The target is a Rieske domain-containing protein from Pseudomonadota: MSFERGIVLAQLDALQDPGALVVVPHPDEPFASILLTRKGDRIAAFRNKCPHAGYPLQRSDGRVMVQEGRYIVCAAHGASFGIEDGRCAGGPCNNGDALERIAIVVRDGVVRVA

The starting antibody Fv, numbered sequentially along each chain, is: VH: QVQLQESGPGLVKPSETLSLTCTVSGGSISSSRFYWGWIRQPPGKGLEWIGSIDYSGSANYNPSLKSRVTISVDTSKNQFSLKMNSMTAADTAVYYCAREPKVKGFFGRRPPERYVAYWGQGTLVTVSS VL: QSALTQPPSVSGAPGQRVAISCTGSSANIGAGNLVHWYQQLPRTAPKLLIYGDGLLISGVPDRFSGSQSGTSASLVITGLQPEDEADYFCQSWDDSLNIIVFGTGTKVTVL

Computed backbone of the complex, before any changes:
């Protein structure tokens, strides 16, 4: 599912630093979600779909596991991805696997789909 | 983005019939993915689901209201409607129209989930002589 | 009259944690049906806040979280802010009545 340009994903100050947050841009499509990451002033967004088995990355409580402030860990099988670039960093993902990046813009404290 | 807009009279006399229409824009009422619902909220009180209808005209009603409620759909106008007979002062409320998606749980094992993804702005209906 | 049971009100000072309980039955939450949460700001329509498995709608800060177990669910707000002052409703599906069932509603007051 493509996400429409300009959709508000989050207020910047609502993101933990470092941190990760799964949001649902379309209330009709709860499993077409976006993973937002923050480390300092670097904000990234990825499709919330682990390349290993296609599972969403969050735990059953909606929270995303961040390890050492550097890695996003998929709750299903433990694959880890760099918090900034989304590249497989360990676990049951293959070299070259990556989270699918979603283009974003941050303006006036608001994170939007670009 | 889908928008829902209620229309109809804000004042209804006791024993009369309420008639409300919801106009859907930014989306099609003909989709099999959705039910189209009505929910009400008496001033200062909680939410009561009245019922919903799909594009084919199949409706489901709250048993507490079923004897006096009819929901209908007009796909050619992208609208659905509520009629509620025998109005009383207890029926004074804000009436909301709603879009209710059908989704399965993450692993696809549950019955279709029912929830409200989008609400109209609401319209106050006062029942007074 | 089927409704999920919520406390009528909870309050906290800014920065504090509040929790809102939502208690159902074996016919709804206890049947494994998901619990959703709506925020209703003063004089506005309710808005979906959290879908079932703790999934936040875009724009909702991560200090909101939802969970459920058995016949009950909970909404937790940490780091309470003045803008969180609202009514909150839980909602599930009732298998026996074949209806959408809402909670009785909880007013959150920020002191």
């Amino acid at each position: 599912m493509s996400f429409e340009r300009g959709i508000v994903l989050a207020q910047l100050d609502a993101l933990q630093d470092p941190g990760a947050l799964v949001v649902v841009p379309h209330p009709d499509e709860p499993f077409a979600s976006i993973l937002l990451t923050r480390k300092g002033d670097r904000i990234a967004a990825f499709r919330n779909k682990c390349p290993h088995a296609g599972y969403p990355l969050q735990r059953s409580d909606g929270r995303v596991m961040v390890q050492e402030g550097r890695y996003i860990v998929c709750a299903a099988h433990g694959a880890s991805f760099g918090i900034e670039d989304g590249r497989c960093a360990g676990g049951p993902c293959n070299n070259g696997d990556a989270l699918e990046r979603i283009a974003i813009v941050v303006r006036d404290g608001v994170v939007r789909v670009a | 983005q889908v928008q829902l807009q209620e229309s109809g009279p804000g004042l209804v006399k006791p024993s009369e019939t309420l008639s409300l229409t919801c106009t859907v824009s930014g989306g099609s009422i003909s989709s099999s993915r959705f039910y189209w619902g009505w929910i009400r909220q008496p001033p200062g009180k909680g939410l009561e689901w009245i019922g919903s209808i799909d594009y084919s005209g199949s409706a489901n009603y709250n048993p507490s209201l079923k004897s006096r409620v009819t929901i209908s759909v007009d796909t050619s106008k992208n609208q659905f409607s509520l009629k509620m007979n025998s109005m009383t002062a207890a029926d004074t409320a804000v009436y909301y129209c709603a879009r209710e998606p059908k989704v399965k749980g993450f692993f696809g094992r549950r019955p279709p989930e029912r929830y409200v993804a989008y609400w109209g702005q609401g319209t106050l209906v006062t029942v007074s002589s | 009259q089927s409704a999920l049971t919520q406390p009528p009100s909870v309050s906290g000072a800014p920065g504090q944690r509040v929790a809102i309980s939502c208690t159902g039955s074996s016919a709804n939450i206890g049947a494994g049906n998901l619990v959703h949460w709506y925020q209703q700001l003063p004089r506005t329509a309710p808005k979906l806040l959290i879908y079932g498995d703790g999934l936040l709608i875009s724009g909702v800060p991560d200090r909101f979280s939802g969970s459920q177990s058995g016949t009950s669910a909970s909404l937790v707000i940490t780091g309470l802010q003045p803008e969180d002052e609202a009514d909150y409703f839980c909602q599930s599906w009732d298998d026996s009545l074949n209806i959408i069932v809402f909670g009785t509603g909880t007013k959150v007051t920020v002191l």

All structures and binding effects here are computed estimates, untested by experiment.

The first variant is heavy-chain A117S + light-chain Y51F + I57P. In the parent, Ala117 rests against target Pro27 and Asp28, Tyr51 against target Pro30 and Phe31, and Ile57 against target Val24 and Pro27. Is this a gain, a loss or neutral for binding? A large predicted loss, with no reliable bound structure. Proline may distort the neighboring backbone, which hydrogen-bonds to target Val24, but any of the three substitutions could contribute.

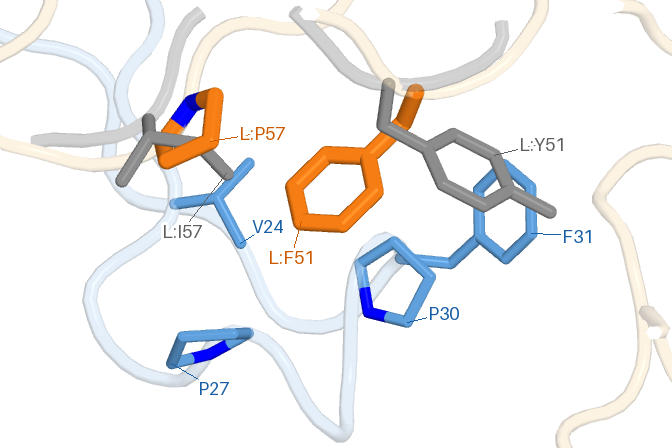
Light-chain Y51F + I57P, with old side chains in gray, new ones in orange, and target Val24, Pro27, Pro30 and Phe31 in blue. Throughout, dashed lines are the polar contacts of just the one model drawn; some don't hold up in repeat predictions, and the text doesn't count them.

Heavy-chain F106M + A117W replaces a phenylalanine touching target Phe31, Tyr55 and Pro56, and the alanine beside target Pro27 and Asp28. Would you agree that this makes a better binder? Disagree; it is predicted to bind far worse. Its placement on the target is uncertain, perhaps because tryptophan cannot fit where alanine sits.

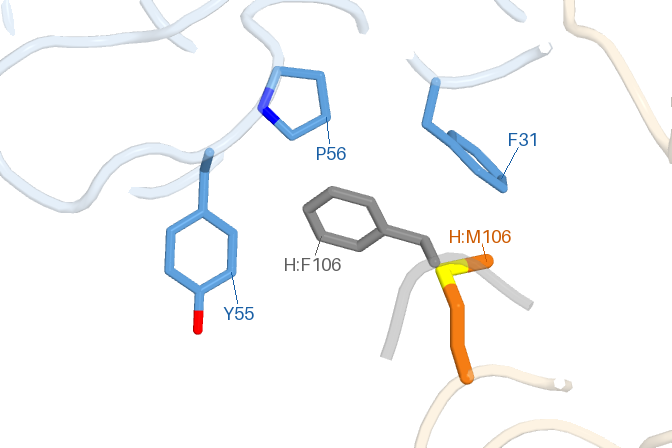
Heavy-chain F106M overlaid on the parent's pose, with target Phe31, Tyr55 and Pro56.

Light-chain D53S changes a CDR-L2 aspartate that only grazes target Ser60, Asp61 and Gly62. Is it harmful or helpful? Neither; the prediction is roughly neutral, and the parent stays. Serine makes no lasting contact, suggesting that this peripheral side chain contributes little.

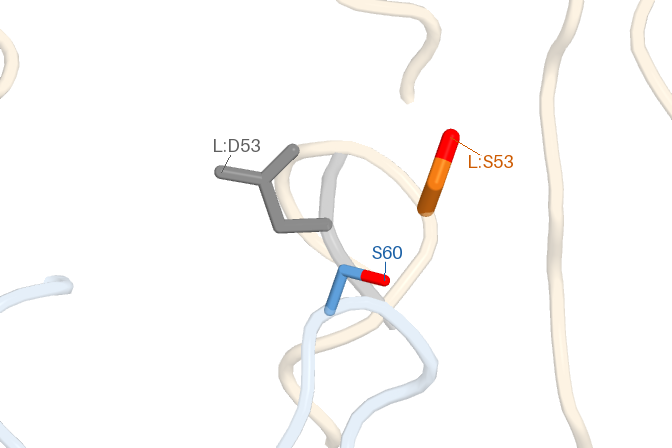
Light-chain D53S near target Ser60.

Heavy-chain R99Y + V103I + light-chain D53N alters that same aspartate, an arginine salt-bridged to target Asp28, and a valine against target Pro30. Gain, loss or no change? Essentially no predicted change, so it is not kept. Tyr99 packs against and hydrogen-bonds to target Asp28, Ile103 reaches target Pro30 and Phe31, and Asn53 forms a backbone hydrogen bond with target Gly62. These contacts may offset the missing salt bridge.

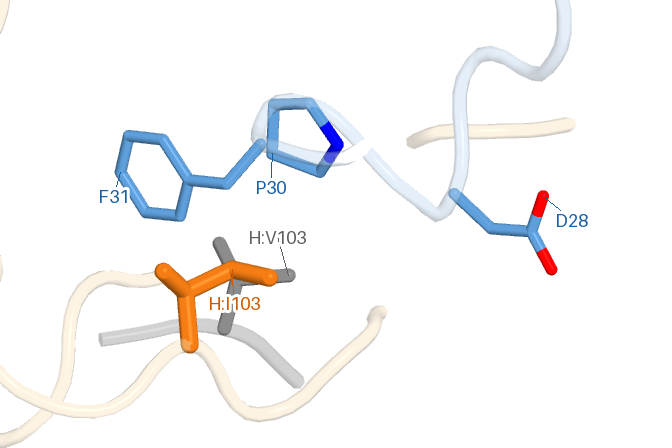
Heavy-chain V103I with target Asp28, Pro30 and Phe31.

Next is heavy-chain G105D + light-chain Y51R + L55I. Gly105 brushes target Phe31, while both light-chain residues lie against target Pro30 and Phe31, with Leu55 also reaching target Gln58. Would you call it a gain, a loss or neutral? A large computed loss, without a dependable complex. New charges beside a nonpolar patch are a plausible cause.

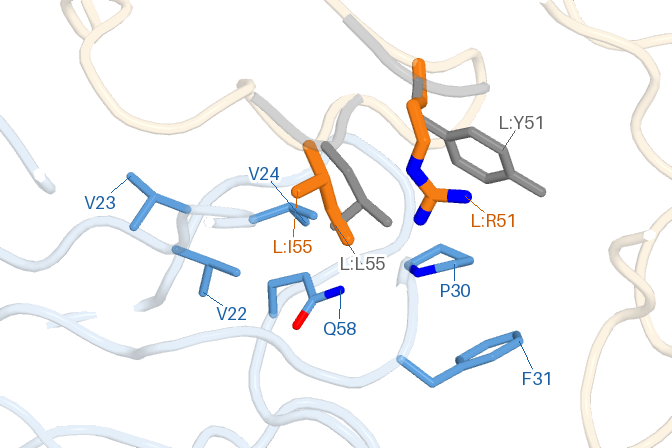
Light-chain Y51R + L55I with target Val24, Pro30, Phe31 and Gln58.

Heavy-chain V103L + light-chain I57P replaces the valine on target Pro30 and the isoleucine on target Val24 and Pro27. Is it fair to claim this beats the parent? No; predicted binding is far worse, and no convincing pose emerges. Both variants with light-chain Pro57 fare badly, which casts suspicion on it without isolating it.

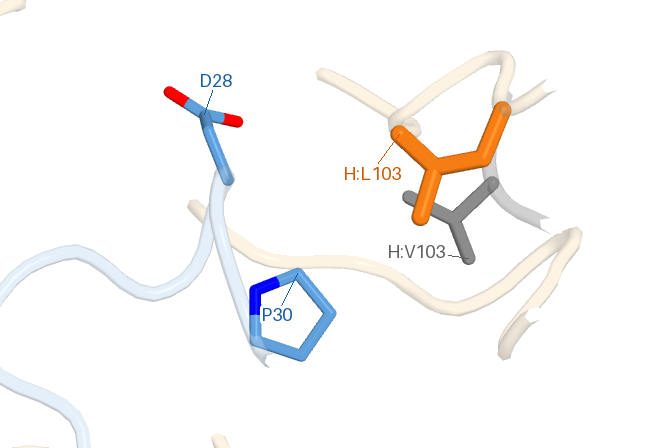
Heavy-chain V103L overlaid on the parent's pose, with target Asp28 and Pro30.

Heavy-chain Y118S changes a CDR-H3 tyrosine lying against target Pro27 and Asp28. Does it help or harm the complex? It is predicted to do considerable harm. Serine only skims target Asp28, and a new contact between heavy-chain Tyr115 and target Pro30 does not compensate. The ring probably supplies packing that serine is too short to provide.

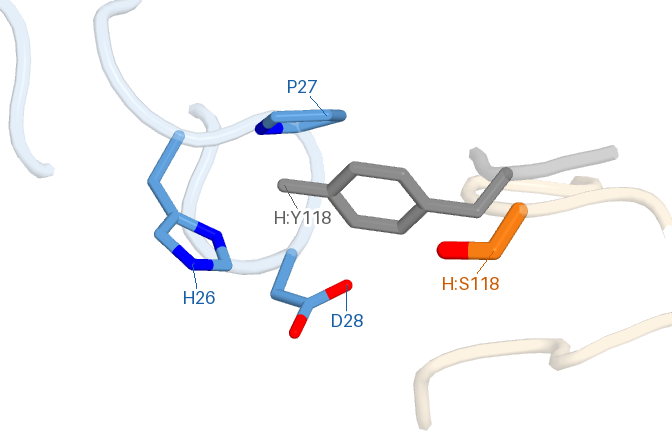
Heavy-chain Y118S with target His26, Pro27 and Asp28.

Consider heavy-chain P101V + F106M + light-chain S58G. Pro101 touches target Asp28, and Phe106 touches target Phe31, Tyr55 and Pro56. Ser58 meets target Leu9 and Val23 and pairs its backbone with target Val24. Gain, loss or no change? No appreciable predicted change, and the parent remains. Val101 still touches Asp28 and Gly58 retains only the backbone bond, while Met106 has no stable contact. A new contact from heavy-chain Lys104 to target Phe31 may partly compensate.

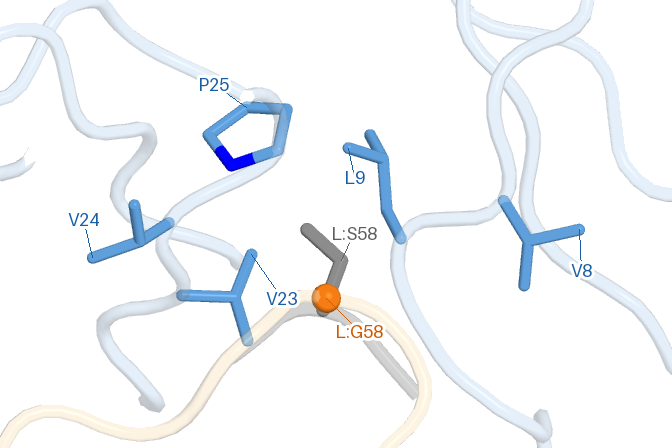
Light-chain S58G with target Leu9, Val23 and Val24.

Heavy-chain P101I + F106Y + A117S revisits that proline and phenylalanine, plus the alanine against target Pro27 and Asp28. Does it count as a gain, a loss or neutral? A large predicted loss. Ile101 still meets target Asp28, Ser117 adds a hydrogen bond to it, and Tyr106 keeps target Phe31 and Pro56 but not Tyr55. Heavy-chain Val103 loses target Pro30. These modest shifts do not explain so large a drop.

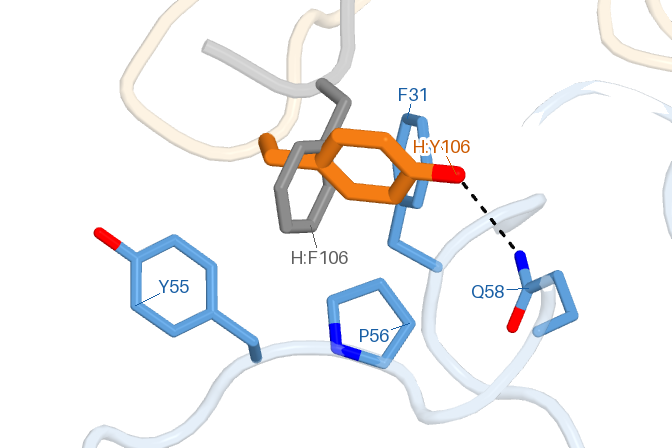
Heavy-chain F106Y with target Phe31, Tyr55, Pro56 and Gln58.

Heavy-chain P101V + R109Q + light-chain I57L changes the proline on target Asp28, an arginine with no persistent contact, and the isoleucine on target Val24 and Pro27. A better binder, agree or disagree? Disagree; it is expected to bind worse. Val101 and Leu57 keep the same partners and Gln109 remains unengaged. Heavy-chain Val103 loses target Pro30 while light-chain Leu48 gains target Pro27, leaving the cause unclear.

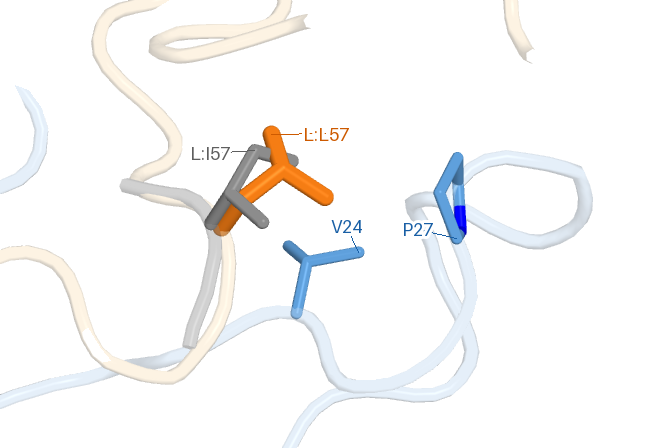
Light-chain I57L with target Val24 and Pro27.

Heavy-chain R33A + light-chain I57Y replaces the same isoleucine and a CDR-H1 arginine that salt-bridges target Glu29 and hydrogen-bonds to the backbone of target Asp28. Harmful or helpful? Very harmful in the prediction, with no trustworthy pose. Alanine can make neither polar interaction, and tyrosine may crowd target Val24 and Pro27, but their effects cannot be separated.

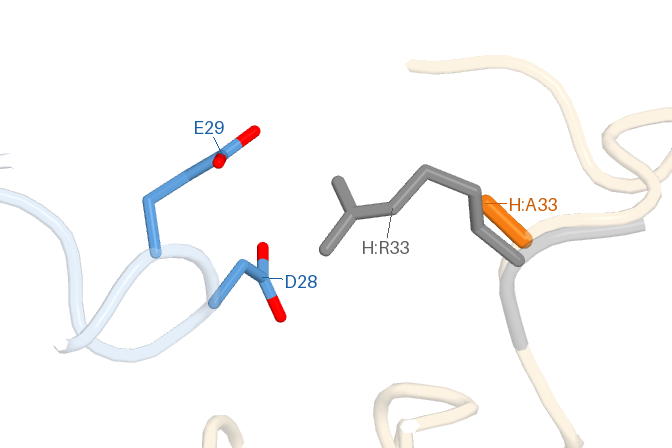
Heavy-chain R33A overlaid on the parent's pose, with target Asp28 and Glu29.

Heavy-chain A117M changes only the alanine against target Pro27 and Asp28. Gain, loss or no change? A large computed loss, and the bound arrangement becomes uncertain. Serine and tryptophan here also appear in much poorer variants, so the site seems to favor a side chain both small and nonpolar.

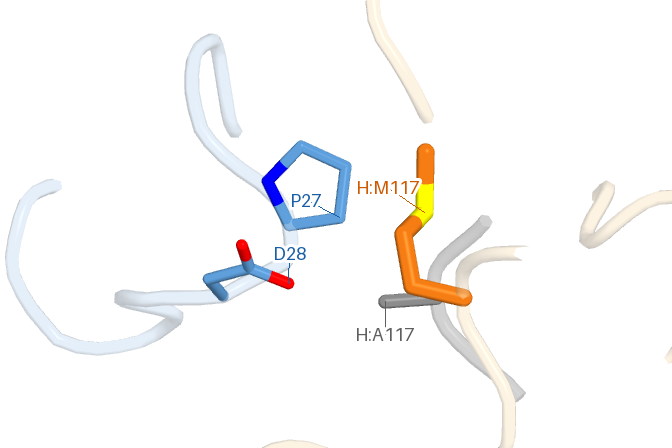
Heavy-chain A117M with target Pro27 and Asp28.

Heavy-chain V103I + light-chain S58A changes the valine on target Pro30 and the serine beside target Leu9, Val23 and Val24. Would you label it gain, loss or neutral? A predicted gain, and it becomes the parent. Ile103 spans target Pro30 and Phe31, and Ala58 preserves serine's packing and backbone bond, although heavy-chain Phe106 loses target Tyr55. Both substitutions plausibly suit their nonpolar surroundings, but neither can take sole credit.

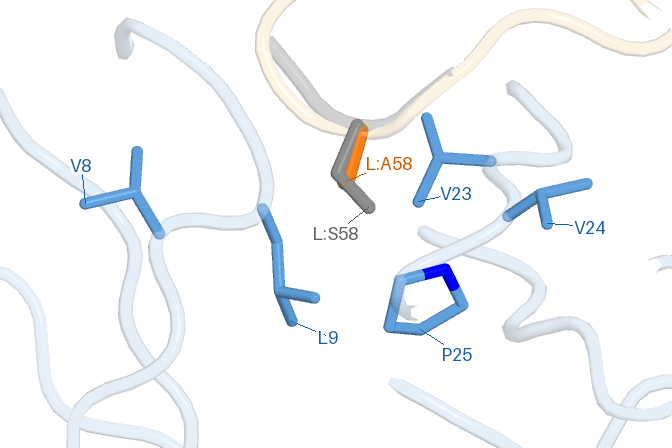
Light-chain S58A with target Leu9, Val23, Val24 and Pro25.

Light-chain Y51I replaces the framework tyrosine against target Pro30 and Phe31. Do you agree that it outdoes the new parent? Agree; it is predicted to bind better and is carried forward. Ile51 touches only Pro30, but heavy-chain Arg109 now lies against target Phe31 and Pro56 and hydrogen-bonds to the backbone of target Gln58. The benefit may be indirect, with a smaller nonpolar residue letting CDR-H3 settle closer.

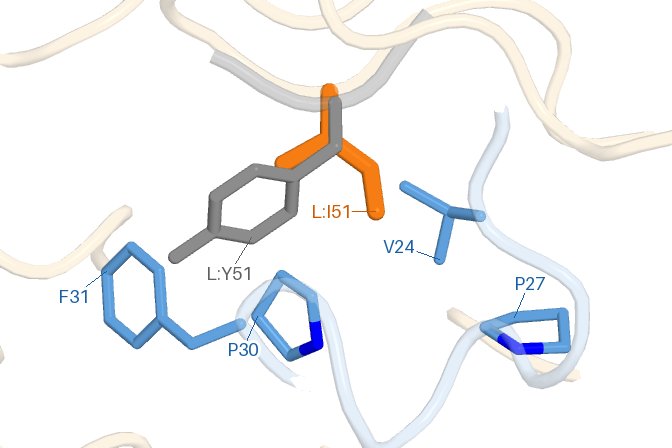
Light-chain Y51I with target Val24, Pro27, Pro30 and Phe31.

Heavy-chain I103V + F106M changes the isoleucine on target Pro30 and Phe31 and the phenylalanine on target Phe31 and Pro56. Does it help or hurt? Neither; modeled binding is about equal, so the parent stands. Val103 reaches both of isoleucine's partners, while Met106 keeps only Phe31. Isoleucine's extra carbon may be dispensable here.

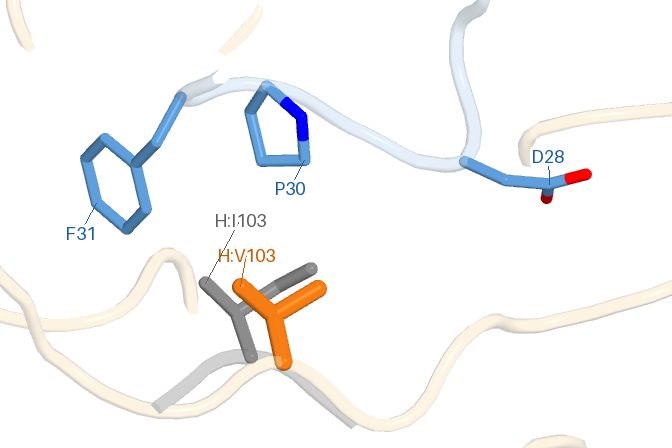
Heavy-chain I103V with target Asp28, Pro30 and Phe31.

Heavy-chain F106M + R110G + P112Y replaces that phenylalanine, an arginine grazing target Phe31, and a proline against target Pro30 and Phe31. Gain, loss or no change? A predicted gain, and all three are kept. Met106 touches target Phe31, Tyr112 retains proline's partners, and Gly110 has no regular contact. Heavy-chain Phe107 gains target Phe31 and Pro56, while light-chain Ile51 loses target Pro30. Together, the substitutions may reshape CDR-H3 around this patch.

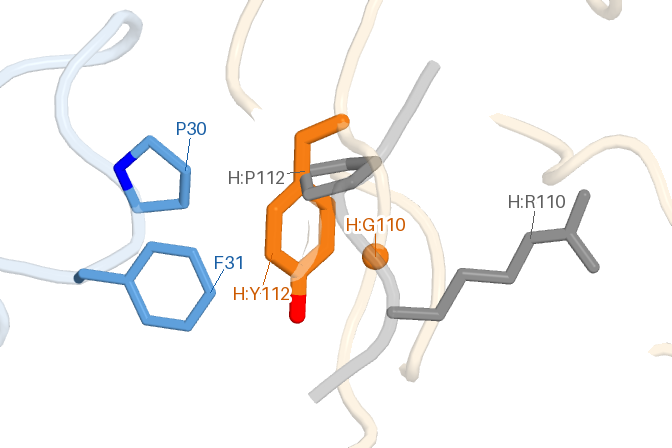
Heavy-chain R110G + P112Y with target Pro30 and Phe31.

This variant is the best overall, predicted to bind far better than the start. It carries heavy-chain V103I + F106M + R110G + P112Y and light-chain Y51I + S58A: VH: QVQLQESGPGLVKPSETLSLTCTVSGGSISSSRFYWGWIRQPPGKGLEWIGSIDYSGSANYNPSLKSRVTISVDTSKNQFSLKMNSMTAADTAVYYCAREPKIKGMFGRGPYERYVAYWGQGTLVTVSS VL: QSALTQPPSVSGAPGQRVAISCTGSSANIGAGNLVHWYQQLPRTAPKLLIIGDGLLIAGVPDRFSGSQSGTSASLVITGLQPEDEADYFCQSWDDSLNIIVFGTGTKVTVL

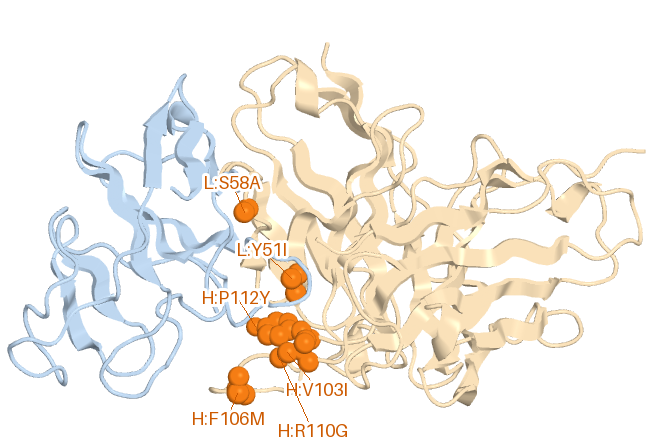
The final complex, with the target in pale blue, the binder in pale orange, and side chains that differ from the start as orange spheres.

The predictions favor a binder that holds three neighboring surfaces. At target Pro27, Asp28 and Glu29, heavy-chain Arg33 and Arg99 supply complementary charge, although one neutral variant has tyrosine at 99. Small heavy-chain Ala117 and aromatic Tyr118 have the clearest support, since a single substitution at either sharply weakens predicted binding.

Around target Pro30, Phe31 and Pro56, the models favor nonpolar and aromatic packing from heavy-chain positions 103, 106, 107 and 112. Isoleucine is preferred to tyrosine at light-chain 51, possibly because it lets heavy-chain Arg109 reach the target backbone.

Along target Leu9, Val23 and Val24, light-chain residues 56, 58 and 59 provide backbone hydrogen bonds, with Ile57 and Ala58 adding compact nonpolar packing. The predictions argue against enlarging heavy-chain Ala117 or trimming Tyr118 to serine. Less directly, they also discourage replacing light-chain Ile57, removing heavy-chain Arg33, or introducing charges at heavy-chain 105 and light-chain 51.